Client: The target is the DNA-binding transcriptional regulator BolA: MTVEQTIESRLVEGFSPLFLQVENESHMHSVPPNSETHFKVTLVSDGFEGVRKVARHQKVYAALAAELEGPVHALALHTYTPEEWQQRQESAPDSPDCLGGSKRESQS

My starting minibinder is: QNLFNMRFRKATKKELLRIYERVEPSDRPYIERLIKSTNVLIAPMPGGYAIFDAEEDESKAVRLKQQ

Consultant: All the structures and outcomes here are computed predictions about the binding interface, not measurements.

Client: Binder S59 hydrogen-bonds to target H57 and Y61, while binder K60 contacts target Y61 and A76. Would S59->H with K60->V bind less well than the start?

Consultant: Yes, far less well, by prediction. Histidine keeps the bond to H57 but loses Y61, and valine only grazes the target. Either mutation could be responsible.

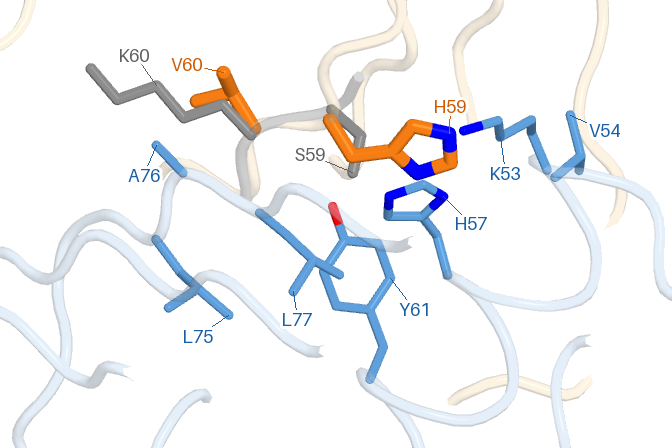
S59->H and K60->V near target H57, Y61 and A76, with old side chains gray, new ones orange and target residues blue. Each close-up shows one of several predicted models, with close polar atoms joined by dashes; some don't hold up in repeat predictions, and the text doesn't count them.

Client: Next come Q1->N, F52->G and A61->L. Q1 has no stable contact, F52 rests against target K53, V54 and H57, and A61 meets target Y61, L68 and L75. Stronger or weaker?

Consultant: Predicted binding is much weaker, with no reliable placement of the binder. Glycine may leave a cavity, or leucine may crowd the interface.

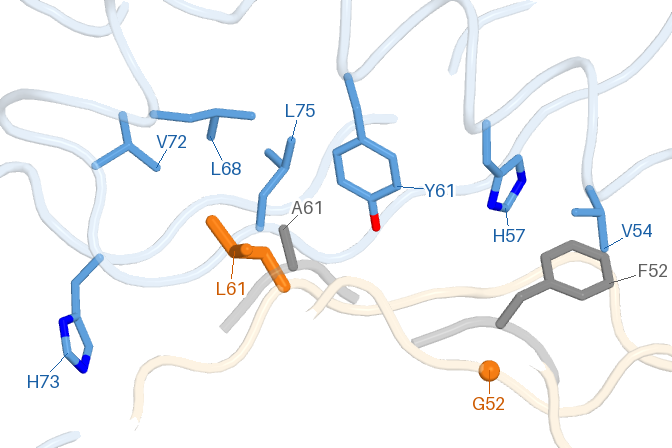
A61->L and F52->G near target V54, H57, Y61 and L68.

Client: Binder R63 hydrogen-bonds to the target backbone at L68, E69, G70 and V72. My colleague thinks R63->H binds more poorly. Is that true?

Consultant: Yes, the prediction agrees. Of those bonds, histidine keeps only L68 and V72, probably because it lacks arginine's reach and multiple donors.

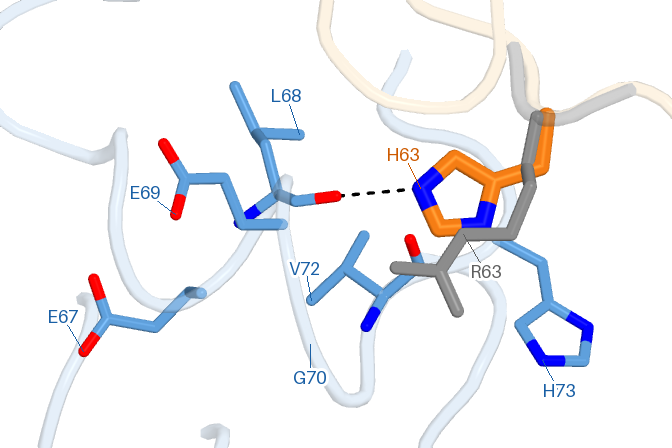
R63->H beside target L68, E69, G70 and V72.

Client: Binder F52 covers target K53, V54 and H57. What would you expect from F52->I?

Consultant: Expect weaker binding. Isoleucine retains V54 and H57, but its shorter, branched shape seems unable to reach K53.

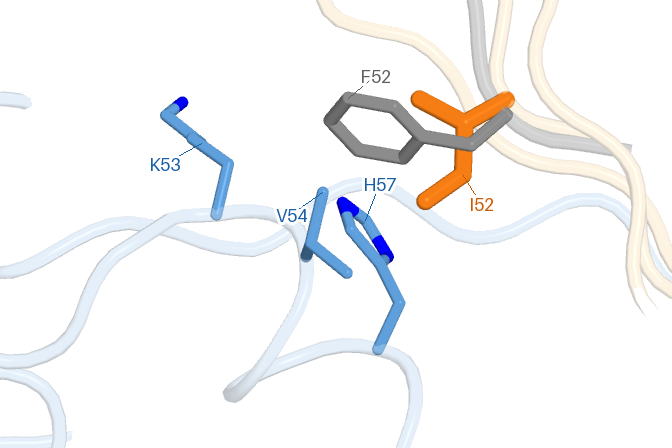
F52->I beside target K53, V54 and H57.

Client: Binder E58 lies against target H78. Judge E58->H: does binding drop?

Consultant: Yes, predicted binding drops. Histidine still touches H78, so the contacts don't explain it.

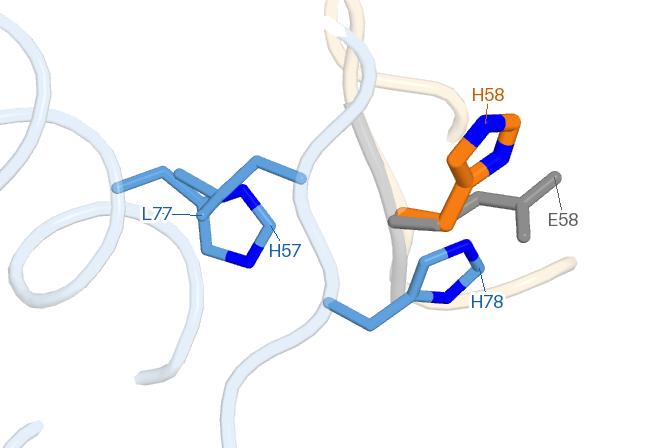
E58->H near target H57, L77 and H78.

Client: Binder L41 touches target V54, D57 forms a salt bridge to target K53, and S59 bonds to target H57 and Y61. Would L41->Y, D57->F and S59->A together bind less well?

Consultant: Yes, much less well in the model, and the binder shifts. Tyrosine loses V54, phenylalanine reaches target Y80 and E84 but gives up the salt bridge, and alanine lacks serine's hydroxyl. The missing polar bonds may contribute.

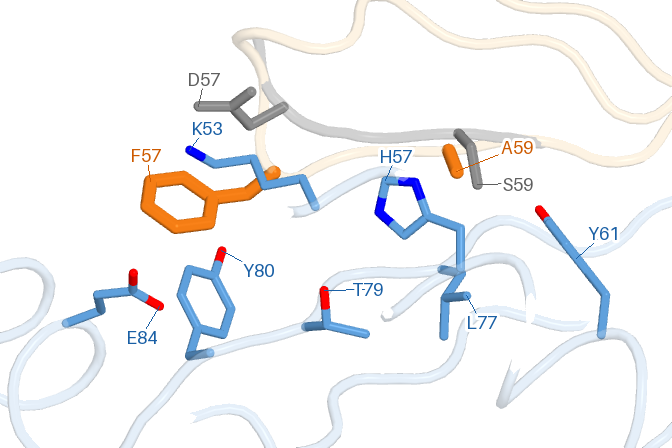
S59->A and D57->F near target K53, H57, Y61 and Y80.

Client: Binder L34, in the second helix, has no lasting target contact. Is L34->A stronger or weaker?

Consultant: Neither; the predictions are about equal. Alanine also stays off the interface, which probably explains it. The start remains the baseline.

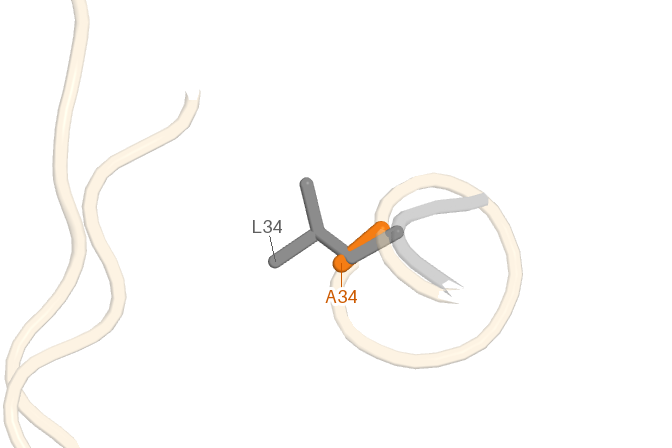
L34->A, with no target residue close enough to draw.

Client: Binder F52 and D57 both contact target K53, and R63 grips the backbone around target G70. Is my colleague right that F52->Y, D57->S and R63->V together weaken binding?

Consultant: Yes, according to the prediction. Tyrosine preserves the packing, so the likelier causes are the lost salt bridge and arginine's side-chain bonds.

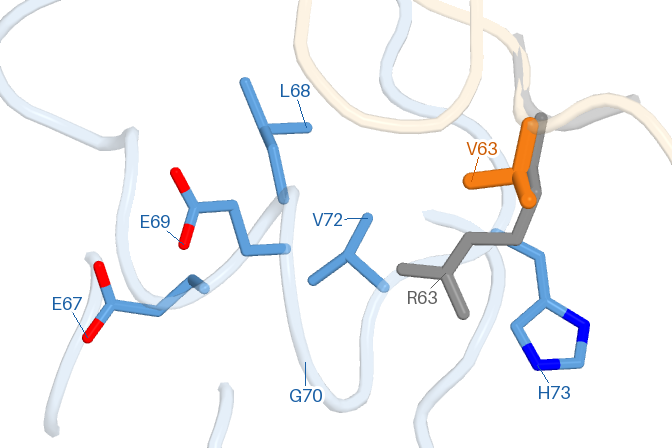
R63->V near target L68, G70, V72 and H73.

Client: Binder loop residue L3 touches target A65, and D57 pairs with target K53. What would you expect from L3->W with D57->G?

Consultant: Expect stronger binding; this becomes the baseline. Tryptophan spreads over target Y61, A62, A65, L68 and E69, hydrogen-bonding to E69. That broad coverage plausibly outweighs the lost salt bridge, though neither mutation is tested alone.

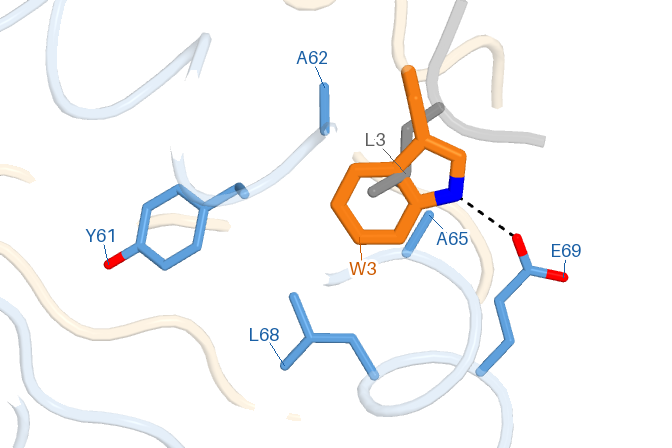
L3->W beside target Y61, A62, A65, L68 and E69.

Client: Binder A50, on the second strand, touches target Y61. Judge A50->V: does binding drop?

Consultant: No, predicted binding holds steady, and the baseline stays. Valine also touches Y61, so a little extra bulk seems tolerated.

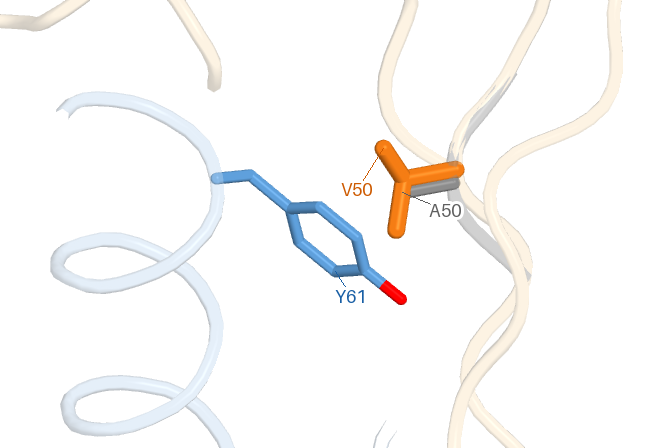
A50->V beside target Y61.

Client: Binder W3 covers the helix around target A65, S59 bonds to target H57 and Y61, and R63 to target L68, G70 and V72. Would W3->E, S59->T and R63->H bind less well than the baseline?

Consultant: Yes, a large loss is predicted. Threonine keeps serine's bonds, but glutamate disengages and histidine holds only target H73. Those two losses probably matter most.

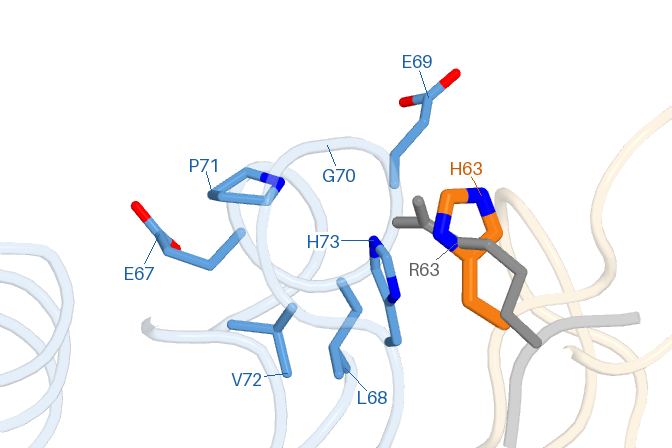
R63->H near target L68, G70, V72 and H73.

Client: Binder W3 and A50 share target Y61, while R63 holds the backbone around target G70. With W3->R, A50->Q and R63->M, stronger or weaker?

Consultant: Weaker, as modelled. Glutamine still touches Y61, but arginine finds no stable partner and methionine cannot donate side-chain hydrogen bonds. This again points to binder positions 3 and 63.

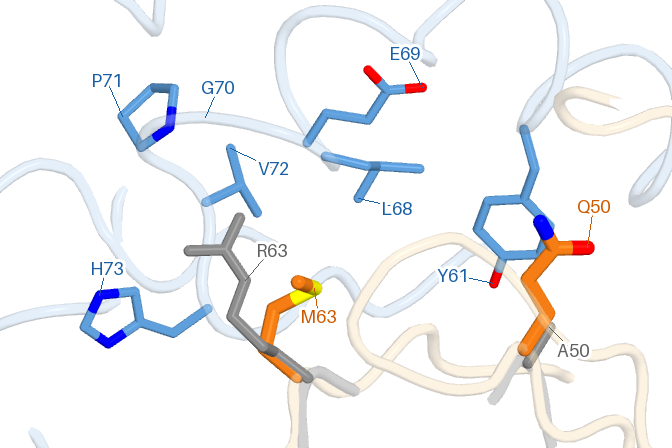
R63->M and A50->Q near target Y61, G70 and H73.

Client: Binder loop residue F8 sits against target V54 and Q58. My colleague expects F8->D to bind more poorly. Your opinion?

Consultant: The prediction says far more poorly. Aspartate retains only V54, and a small charged group probably makes poor cover for that nonpolar side chain.

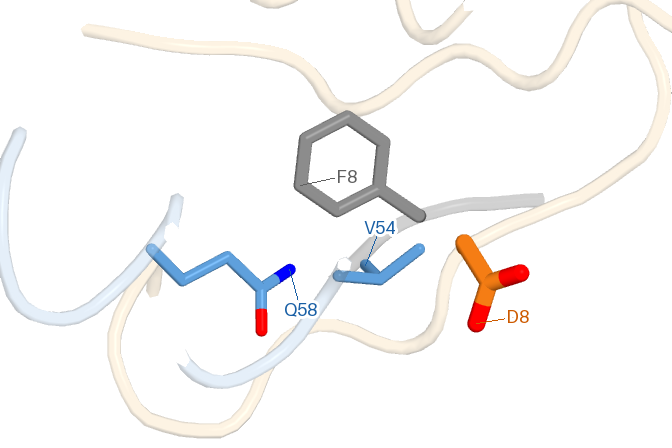
F8->D beside target V54 and Q58.

Client: Binder D27, in the second helix, hydrogen-bonds to target H38. What would you expect from D27->L?

Consultant: Expect stronger binding, making this the baseline. Leucine settles against target A74, while binder E24 switches from target H73 to H38. Nonpolar packing may suit this spot better than a charge.

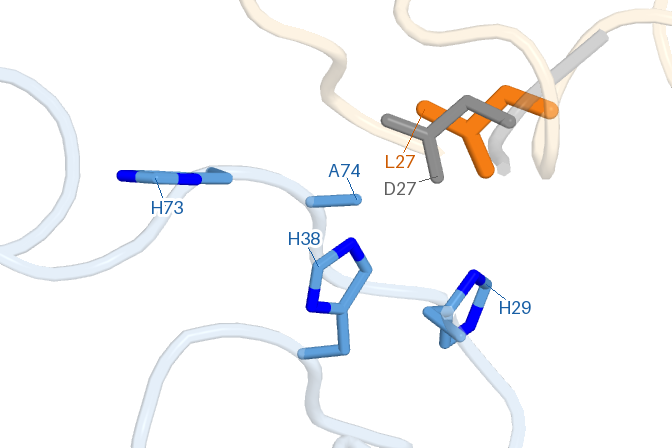
D27->L near target H29, H38, H73 and A74.

Client: Binder E24 now bonds to target H38, E58 touches target H78, and V62 skims target H73 and A74. Judge E24->D, E58->H and V62->A: does binding drop?

Consultant: Yes, computed binding drops. The shorter aspartate loses the H38 bond, while the other two keep similar contacts. E58->H is unfavorable alone, so aspartate may not be the whole cause.

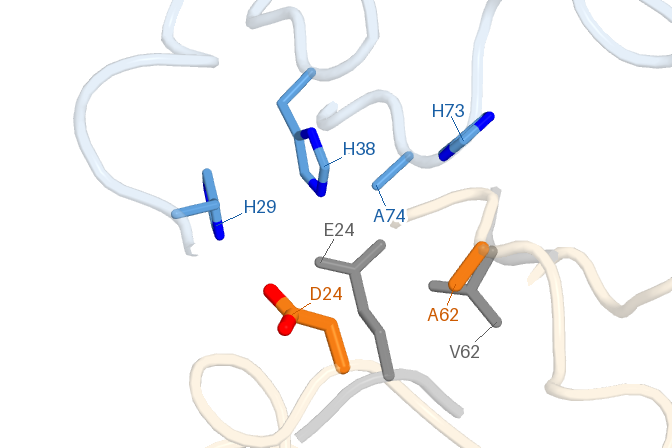
E24->D and V62->A near target H29, H38, H73 and A74.

Client: Binder M6 touches target Y61 and bonds through its backbone to target Q58; binder E15 and M45 have no stable contacts. Would M6->L, E15->D and M45->T bind less well?

Consultant: No, this variant is predicted to bind better and becomes the baseline. Leucine keeps both contacts, and the other two stay off the target. Binder F4 gains target A65 and binder L27 moves to target H29, but W3 loses some contacts. No single cause stands out.

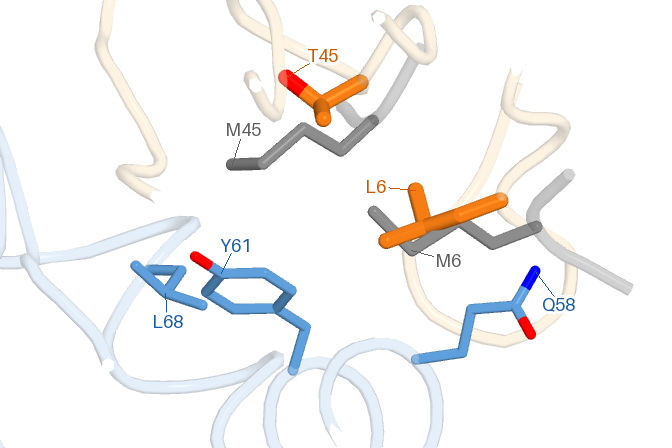
M6->L and M45->T near target Q58, Y61 and L68.

Client: Binder F52 still lies on target K53, V54 and H57. Is F52->M stronger or weaker?

Consultant: Neither; predicted binding is about equal, so F52 stays. Methionine reaches the same residues, including the K53 that isoleucine misses, suggesting that reach matters more than aromaticity.

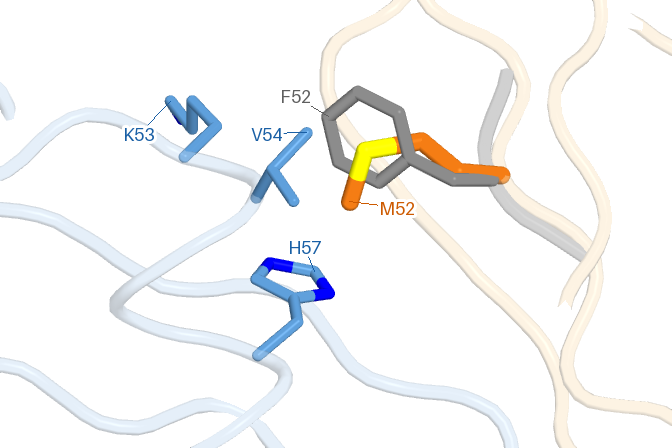
F52->M beside target K53, V54 and H57.

Client: Which design is best overall?

Consultant: The one carrying L3->W, M6->L, E15->D, D27->L, M45->T and D57->G, predicted to bind far better than the start: QNWFNLRFRKATKKDLLRIYERVEPSLRPYIERLIKSTNVLIAPTPGGYAIFDAEEGESKAVRLKQQ

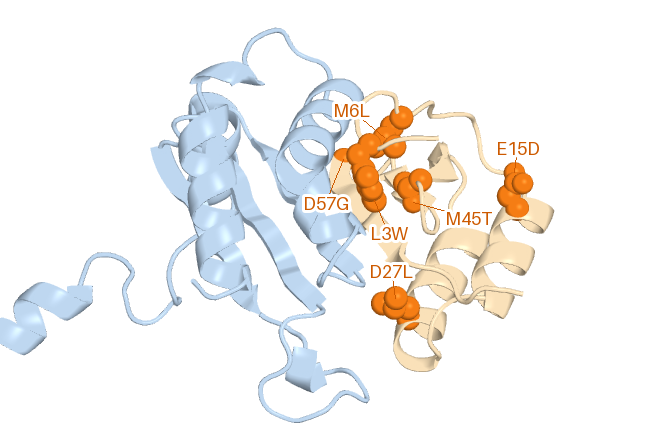
The final complex, with the target pale blue, the binder pale orange and mutated side chains as orange spheres.

Client: What does this target want from a binder?

Consultant: The predictions favor a strand whose positions 59, 61 and 63 pair with the backbone of target L77, L75 and H73. On that strand they favor a small hydroxyl side chain at 59 for target H57 and Y61, arginine at 63 for the backbone around target G70, and glutamate over histidine at 58.

Around it, they favor nonpolar cover for the target's helical surface: tryptophan at binder position 3, phenylalanine at 8, and phenylalanine or methionine at 52. Near target H29 and H38, they favor leucine at binder position 27 and possibly glutamate at 24. The salt bridge from position 57 appears dispensable, at least alongside W3.

They argue against aspartate at 8, isoleucine at 52 and histidine at 63. Charged residues at 3, glycine at 52 and losing the hydroxyl at 59 also look unfavorable, though that evidence comes only from combined mutations.